# Designing an antibody against a fungal GNAT acetyltransferase

A lysine stands out from one helix of this target, its positive charge surrounded by leucine, methionine and threonine side chains. The protein is a GNAT family acetyltransferase from Sordariomycetes, and the sequence may represent just one domain. The binder is an antibody Fv with chains VH and VL, numbered sequentially along each chain.

Target sequence: MTAISSHSNVPRLSFPRQSAPRFTARAARSLPTVAIVTTAAAFAEIAKNSSAMDPPFEVDGLTLSRANAEDVPAIKAIVTKAYTKYIDRIGKPPAPMTADYHVLITSHDVFVLKLPSTGDIVGSVVLKDDPGTNSVKINNLVVDTTVQGRGFGGFLMRYAEAFAKSRDRPALTLFTNAMMYENLTLYPKMGFMETERKSEDGYERVYFRKELS

Starting antibody: VH: DVQLQESGPSLVKPSQTLSLTCSVTGDSITDDLDSWIRKFPGNRLEYMGYVFDEEIIGYNPSLKSRISITRDTSKNQYYLDLNSVTTEDTATYYCANELDFYWGQGTLVTVSA VL: DIVLTQSPATLSVTPGNSVSLSCRASQSITDFLHWYQQKSHESPRLLIKYDGELASGIPSRFRGRGRGTRFRLSINSVETEDFGMYFCQQSGSKPDTFGGGTKLEIK

The two are predicted to dock like this:
Amino acid sequence: MTAISSHSNVPRLSFPRQSAPRFTARAARSLPTVAIVTTAAAFAEIAKNSSAMDPPFEVDGLTLSRANAEDVPAIKAIVTKAYTKYIDRIGKPPAPMTADYHVLITSHDVFVLKLPSTGDIVGSVVLKDDPGTNSVKINNLVVDTTVQGRGFGGFLMRYAEAFAKSRDRPALTLFTNAMMYENLTLYPKMGFMETERKSEDGYERVYFRKELS
Amino acid sequence: DVQLQESGPSLVKPSQTLSLTCSVTGDSITDDLDSWIRKFPGNRLEYMGYVFDEEIIGYNPSLKSRISITRDTSKNQYYLDLNSVTTEDTATYYCANELDFYWGQGTLVTVSA
Amino acid sequence: DIVLTQSPATLSVTPGNSVSLSCRASQSITDFLHWYQQKSHESPRLLIKYDGELASGIPSRFRGRGRGTRFRLSINSVETEDFGMYFCQQSGSKPDTFGGGTKLEIK
């Protein structure tokens, strides 16, 4: 399965704020550096009780919840918005666009990120504990393209790290399509190291691993 | 619509710290690789480094003892500090975002006594 | 560091003719090579990203081809606005590096 971020789709480390324009010209909002540290510190405090890494959480005014079947249409809508542009580049729909999210909810750990003001789902992450590689695999991480620039991707990535640590896994793993150049540029600079490239399931895939501290 | 604009001193004395600001309008500095690149006399370009967030920062190894890249998301700005400059640091300095490939206009900084 | 060697250093051409500029990498960078144009007193302008993807607003007379260690930028039927400096950049291995440039000038 593909792990991804949107591109316009890359993780966006932005903070919600309610008086600024959405994703366009951003007047200076109060987005203190402390908020990122606060998010990591908040997850570290929750992680002291390993069972507490199972949401729901309210962190930095965002709600993270385990996905249920009623969330599937919203998840698929976000995936469609985020991946449609890659169809021409890859020559067929990226794997996340054809995945069965009803199956994923039962076979993986699937979470949704919600805005407090509307309750809208703005992002999703699909995780799988992977003892064989001693890691947690990020199968899919996606943020609604209409609310990018607000840090939601980074929030989900930090949750994935905390989730892995709560499972005593020293690493995150993921793969992305070789034609998703934005991800291939971003992930190494986020501390992921390329481990493998291969053709599988009709896709050209690039595998990454990030050792957690 | 996206604009990046460098600002700071045009003249710096040797051994001082060169400090530049990149002001960004039209998009957030979050969720991109906010980078600095410089162009020396003679047209050689050098990638200096990037900031993605307070934990994800990377510097060109040739500069790592002297360079700091930071940001202030409340002002939608990011910054370059280059310590202990010499005349060899005379260059045009550009800010750029790497994922969307926008560049600032550049600012010439001369290092001379 | 990956060294990018651009050749020739200077290329003189009569408008209307076609040219090809070379960028050679010291190690494979797959297709993580980008091409920029820079005119006097301007910032670099992205022409091609990821070897073959034409940047928005760039005329189709520009074309990138290559993979691995050998890359070329072609300009079919050079126009007077095309004169200036051309740089390649790689983002396939840290740190990112740039070529030394090719000056395209009128013959």

All structures and binding effects described here are computed, and none is measured.

The lysine is target K189. At the start it forms salt bridges with VH E98 and VL D96 and hydrogen bonds with VH Y47 and Y50. Elsewhere, VH meets target R158 and the loop around G149, while VL lies against target Y181, L184 and T185. Each mutant is compared with the parent sequence, the best design up to that point.

## 1. VH Y50->E

VH Y50->E is expected to be a much weaker binder. The parent's tyrosine in CDR-H2 lies against target K189 and hydrogen bonds to its backbone, whereas the mutant has no reliably modelled position on the target. Glutamate might seem a natural partner for lysine, but this lysine already has acidic partners. The ring's surface and the hydroxyl's reach probably matter more than extra charge.

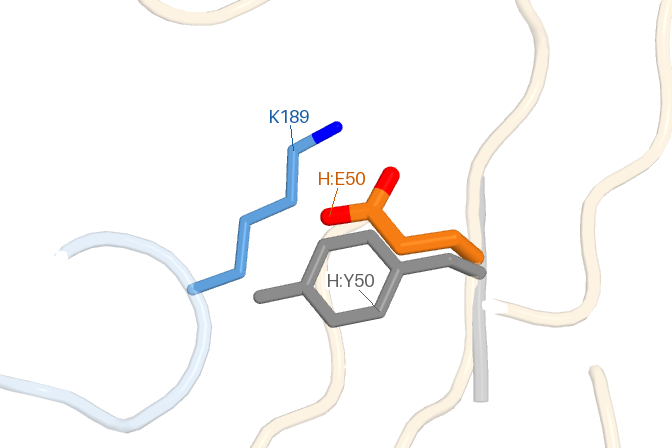
VH Y50->E beside target K189, overlaid on the parent's pose, with the old side chain gray, the new one orange and target residues blue. Only one of the repeated predictions is pictured each time, with dashes for its possible hydrogen bonds; a bond that most other predictions lack is treated as absent in the text.

## 2. VL T30->Y

VL T30->Y ranks better and becomes the parent sequence. Threonine in CDR-L1 only grazes target R197, while tyrosine reaches far enough to pack against it. Aromatic rings sit well against arginine's flat, charged end, which may explain the gain. The antibody also shifts, so that VL E53 forms a salt bridge with target R89 and VL K94 rests against target K189.

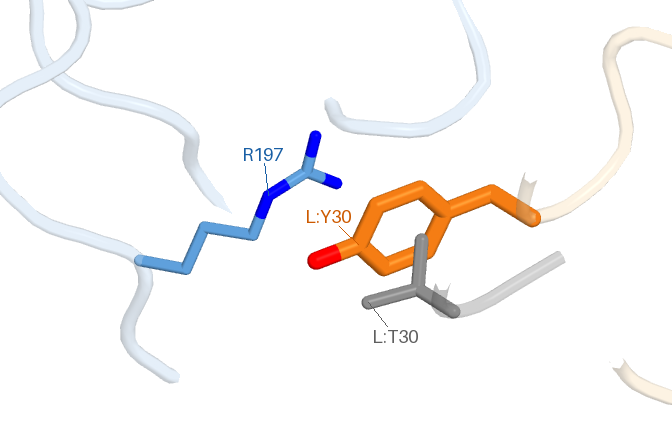
VL T30->Y with target R197.

## 3. VH G26->L + VH Y50->R + VH F52->L + VL S91->F

This mutant is a far poorer predicted binder, and its placement is too uncertain to read new contacts. In the parent, VH G26 and VL S91 only brush the target, while VH F52 covers target L186 and M190. Replacing VH Y50 with arginine is a plausible culprit, since it would put positive charge beside target K189, but the other substitutions could contribute.

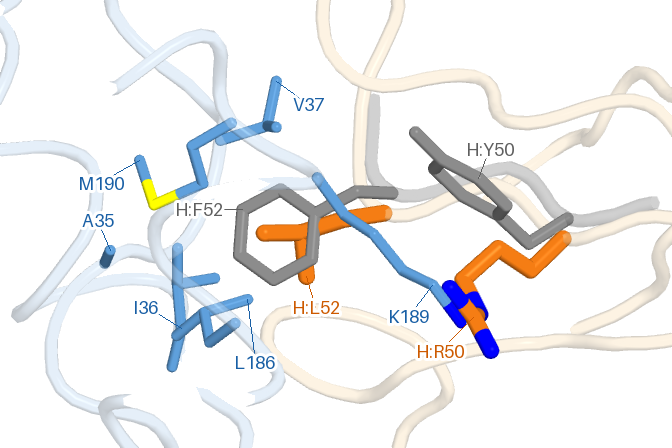
VH F52->L and VH Y50->R overlaid on the parent's pose, near target L186, K189 and M190.

## 4. VH Y50->K + VH Y102->G

The pair is expected to hurt badly, and no dependable binding arrangement emerges. VH Y102 has no lasting target contact, although glycine there could loosen CDR-H3. The more direct suspect is again VH 50, where lysine would give up the tyrosine's packing on target K189 and face a like charge.

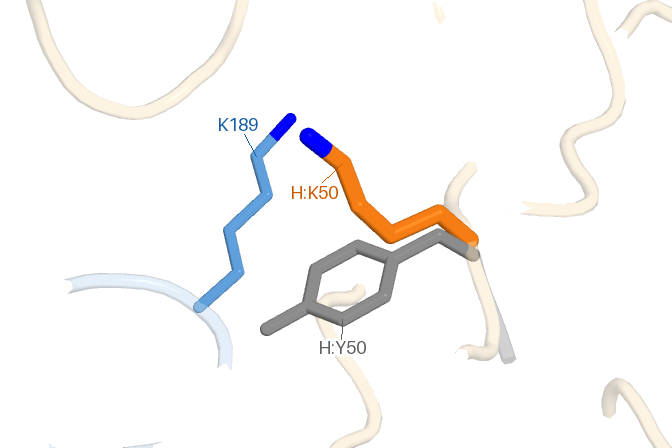
VH Y50->K overlaid on the parent's pose beside target K189.

## 5. VH D53->G

On its own, VH D53->G ranks much worse. The aspartate forms a salt bridge with target R158, and without it the complex cannot be modelled with confidence. Neighbouring VH E55 pairs with the same arginine but apparently cannot compensate. Glycine may also make CDR-H2 more flexible, so both charge and loop shape could be involved.

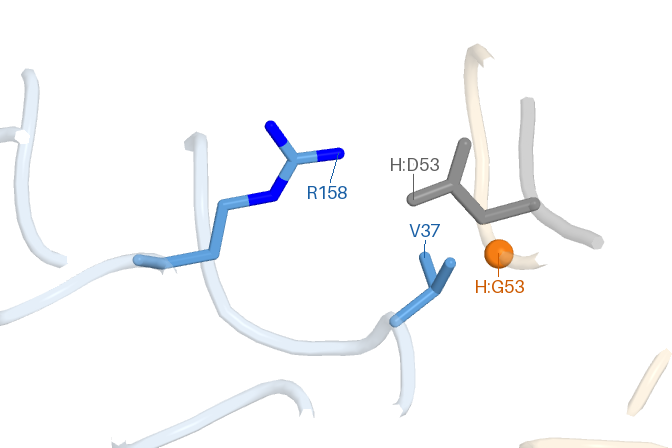
VH D53->G overlaid on the parent's pose, with target V37 and R158.

## 6. VL F32->L + VL K94->A

Together these give a better predicted binder, and both are carried forward. Leucine keeps phenylalanine's packing on target Y181 and L184. Alanine gives up the contact of VL K94 with target K189, possibly relieving repulsion between the lysines.

As the antibody resettles, VH D31 hydrogen bonds to the backbone of target R150, VL S91 hydrogen bonds to target T185, and VH E54 meets target V37. Hydrogen bonds from VH T30 to target G149 and from VH Y47 to target K189 disappear. Neither substitution can be credited separately.

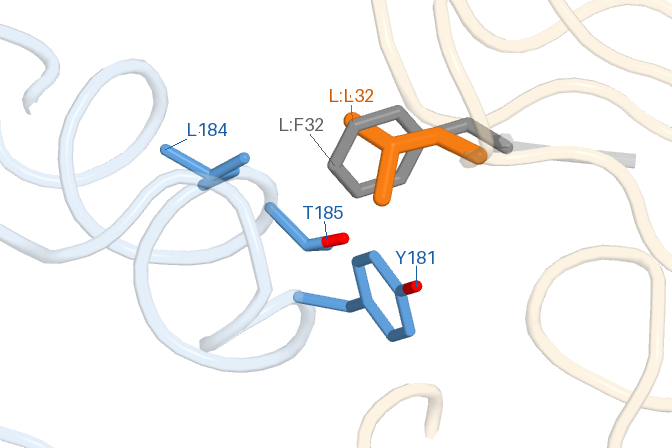
VL F32->L with target Y181, L184 and T185.

## 7. VH T30->I + VH E54->P

This mutant ranks about level with the parent sequence and is not kept. Isoleucine extends the packing at VH 30 from target G149 to R150, while proline loses the contact of VH E54 with target V37. The effects may cancel, or both may be small.

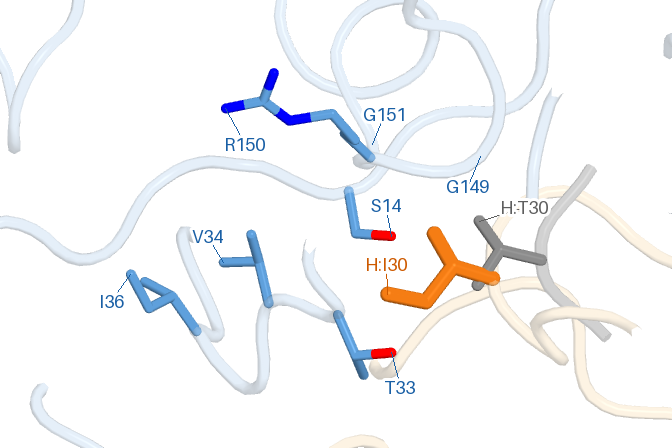
VH T30->I beside target G149, R150 and G151.

## 8. VH Y50->R + VH E55->L + VH I56->L + VL K49->R

The combination is expected to be a far weaker binder, with no trustworthy fit to the target. It removes the tyrosine against target K189 and the salt bridge from VH E55 to target R158, and it reshapes the side chain on target M190. VL K49 has no stable contact to lose. The damage probably comes from CDR-H2, although the individual costs cannot be separated.

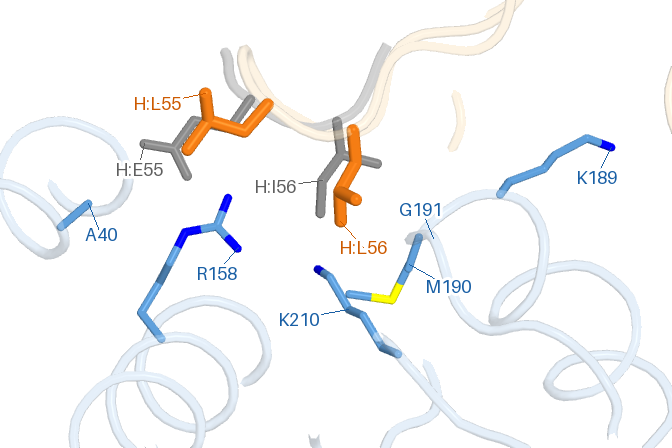
VH E55->L and VH I56->L overlaid on the parent's pose, near target R158, K189 and M190.

## 9. VL G92->Y + VL D96->E

These CDR-L3 substitutions are expected to help, and the mutant becomes the parent sequence. Glycine makes no consistent contact, whereas tyrosine reaches a strand of the target and hydrogen bonds to E194. The longer glutamate preserves the salt bridge with target K189.

With the accompanying shift, the backbone of VL S91 bonds to target T185, while VH L99 leaves that threonine and VH E54 leaves target V37. The tyrosine's new bond is an appealing explanation, but it is not tested alone.

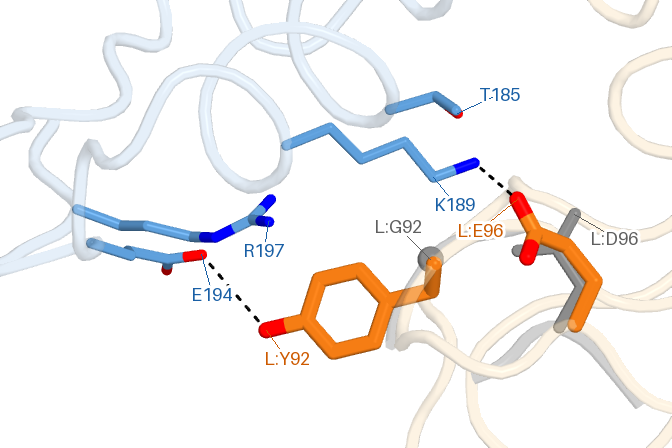
VL D96->E and VL G92->Y with target T185, K189, E194 and R197.

## 10. VH T30->I

By itself, VH T30->I leaves predicted binding essentially unchanged, so the parent stays. Threonine already packs on target G149 and R150, and isoleucine adds target A35. Either branched side chain seems adequate here, and extra contact need not bring a gain.

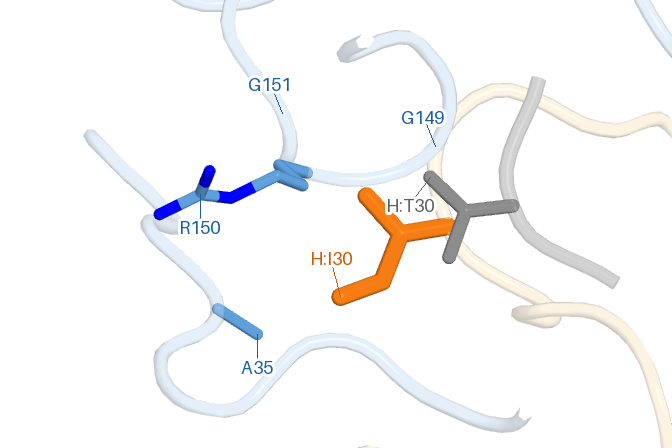
VH T30->I with target A35, G149, R150 and G151.

## 11. VH F52->L

VH F52->L ranks about the same and is set aside. Both side chains pack on target L186, suggesting that a nonpolar group suffices without a ring. VH L99 regains target T185, while VH L33 loses target L186 and VH E98 loses its salt bridge with target K189. This tolerance makes the leucine a less likely cause of mutant 3's result, though that mutant has a different parent.

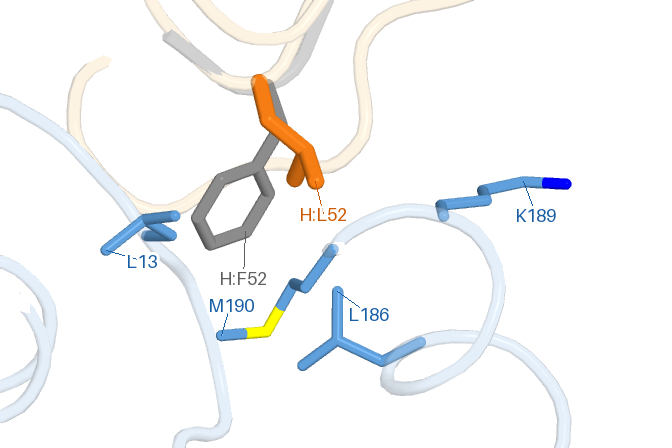
VH F52->L near target L186, K189 and M190, with the parent overlaid on the mutant's pose.

## 12. VH D31->Y + VL S91->N

A much poorer predicted binder results from this pair. VH D31 hydrogen bonds to the backbone of target G149, R150 and G151, a good role for a compact carboxylate. Tyrosine packs on target Q18, S19, G149 and G151 but makes none of those bonds. Asparagine at VL 91 retains the hydrogen bonding to target T185 and adds packing, so the loss of aspartate is the likelier cause.

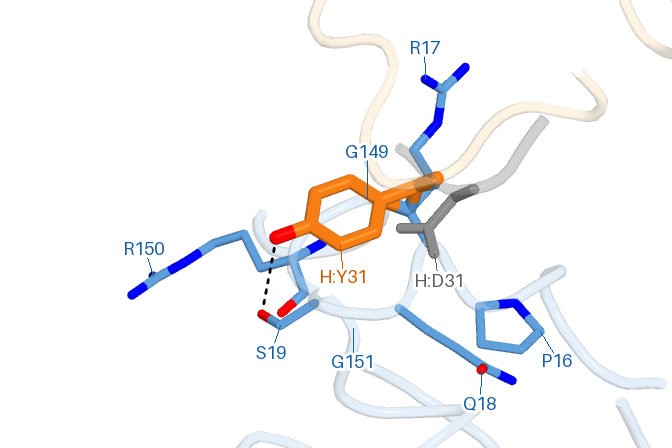
VH D31->Y near target Q18, S19 and G149 to G151, with the parent overlaid on the mutant's pose.

## 13. VH D31->S + VL L32->G

This mutant ranks far worse. Serine loses the aspartate's backbone bonds and only skims target L13, P16 and G149. Glycine abandons the packing on target Y181 and L184. The antibody adopts a different orientation, plausibly because both chains lose a foothold at once.

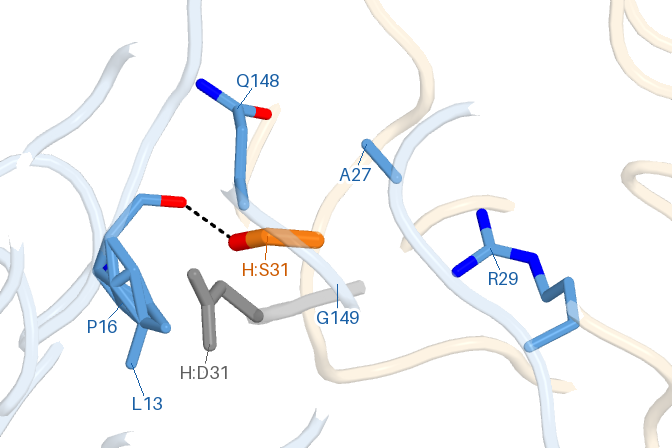
VH D31->S near target L13, P16 and G149, with the parent overlaid on the mutant's pose.

## 14. VH G26->K

VH G26->K is expected neither to help nor to hurt, and is not retained. Glycine makes only glancing contact with target R17, and lysine finds no regular partner. The position appears to lie outside the working interface.

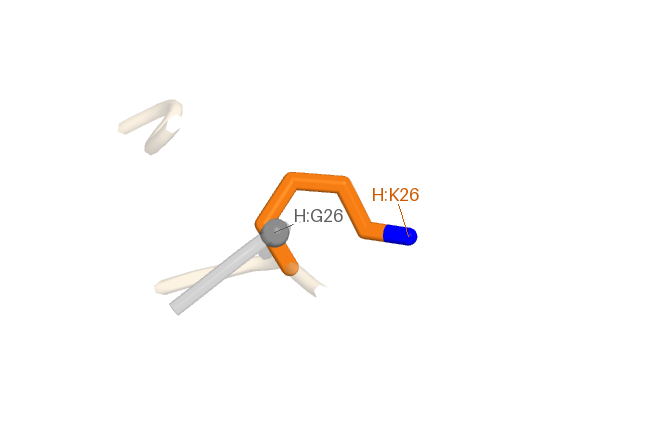
VH G26->K, with the parent overlaid on the mutant's pose and no target residue close enough to draw.

## 15. VH G26->N + VH L33->F + VL E53->R + VL A94->S

Together these are expected to hurt greatly. The clearest chemical conflict is at VL 53, where a salt bridge with target R89 gives way to arginine facing arginine, despite new packing on target Y181. Phenylalanine at VH 33 adds target M190 to its contacts with L186 and K189, while VH 26 and VL 94 hardly engage.

VH E55 gains packing on target R158, but VH F52 loses target L186 and VL Y92 loses its bond to target E194. Repulsion and crowding are both plausible causes.

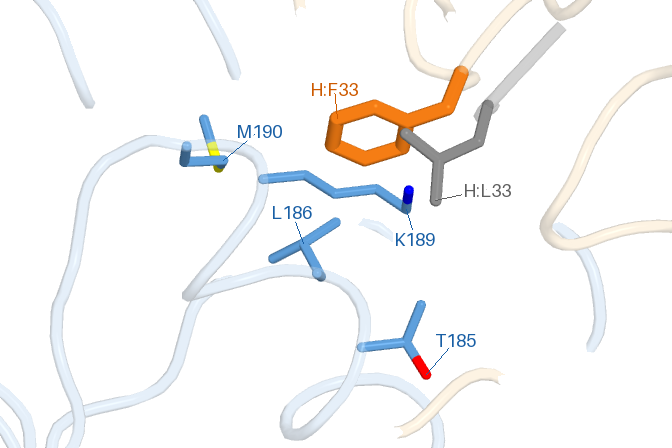
VH L33->F with target T185, L186, K189 and M190.

## 16. VH T30->I + VH F52->L + VH D100->K + VL I29->V

This mutant is expected to be a stronger binder, and all its substitutions enter the parent sequence. VH I30 keeps the packing on target G149 and R150, and VH L52 touches target R12 as well as L186. VH D100 only brushes target R12 and F15, whereas lysine packs on F15, an aromatic partner suited to its long, positively charged side chain. VL 29 has no steady contact before or after.

The surrounding changes repeat those of mutant 11, including the loss of the VH E98 salt bridge. Since the VH 30 and 52 substitutions are neutral individually, VH K100 is a reasonable candidate for the gain. An indirect effect of VL V29, or of the combination, remains possible.

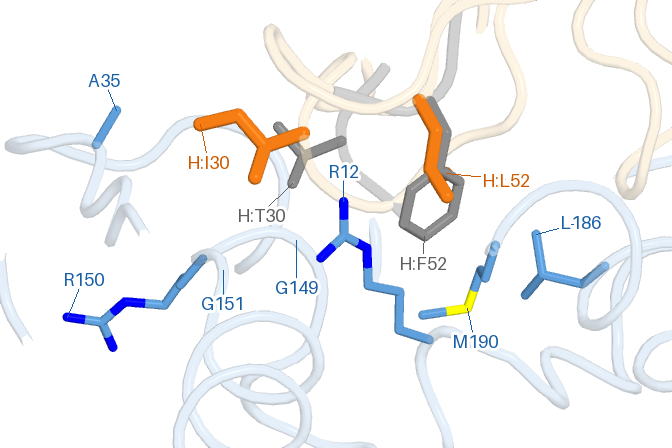
VH T30->I and VH F52->L with target R12, G149, R150 and L186.

## 17. VH L99->T + VL E96->I

The pair ranks much worse, and the antibody has no convincing modelled placement. In the parent, VH L99 packs on target E182, T185 and L186, and VL E96 supplies the remaining salt bridge to target K189. Threonine offers less nonpolar surface and isoleucine cannot balance the lysine's charge, so either loss could be responsible.

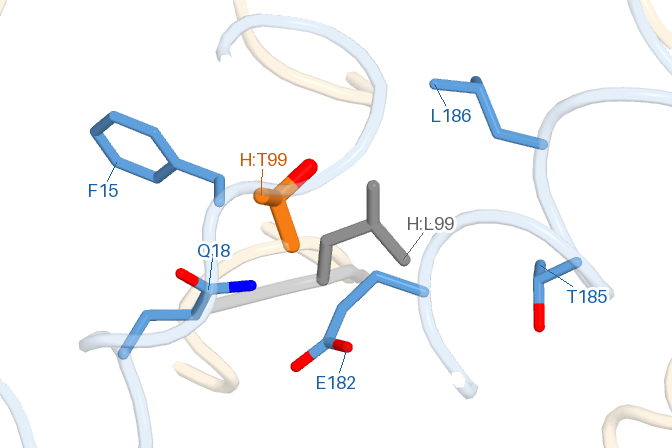
VH L99->T overlaid on the parent's pose, near target E182, T185 and L186.

## The final design

Mutant 16 is the best overall. It is a far better predicted binder than the starting antibody, with a confidently modelled interface. It carries VH T30->I + F52->L + D100->K and VL I29->V + T30->Y + F32->L + G92->Y + K94->A + D96->E.

Final antibody: VH: DVQLQESGPSLVKPSQTLSLTCSVTGDSIIDDLDSWIRKFPGNRLEYMGYVLDEEIIGYNPSLKSRISITRDTSKNQYYLDLNSVTTEDTATYYCANELKFYWGQGTLVTVSA VL: DIVLTQSPATLSVTPGNSVSLSCRASQSVYDLLHWYQQKSHESPRLLIKYDGELASGIPSRFRGRGRGTRFRLSINSVETEDFGMYFCQQSYSAPETFGGGTKLEIK

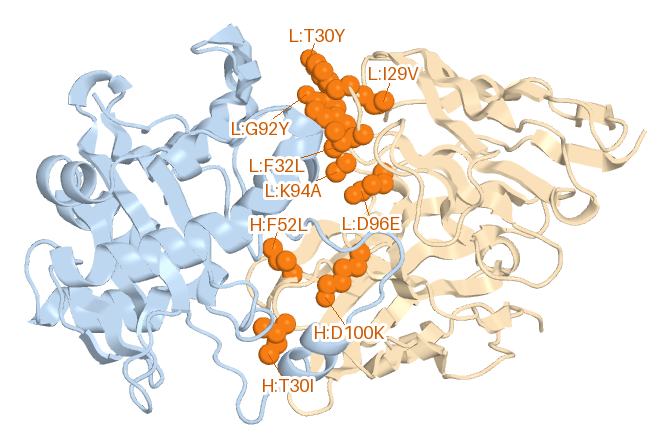
The final complex, with the target pale blue, the antibody pale orange and side chains that differ from the start as orange spheres.

## What this target wants from a binder

Around target K189, the predictions favor tyrosine at VH 50 and an acid at VL 96. They also favor acids facing the target's arginines, with VH D53 and E55 at R158 and VL E53 at R89. VH D31 suits the backbone of the target's G149 to G151 loop. Of these positions, only VH 50 and 53 are tested by single substitutions.

Nonpolar side chains at VH 33, 52, 56 and 99 and VL 32 cover the target helix from Y181 to M190, with leucine sufficient at VH 52 and VL 32. VL S91 hydrogen bonds to target T185. At the edges, the predictions favor tyrosine at VL 30 against target R197 and, less certainly, VL Y92 at target E194 and VH K100 on target F15. VH 26 and 30 appear more tolerant.

The changes to avoid, on these predictions, are a charged residue at VH 50, a positive charge facing target R89, and the removal of the side chain at VH 53. Giving up VH D31, or stripping back the packing at VL 32 or VH 99, also accompanies large predicted losses.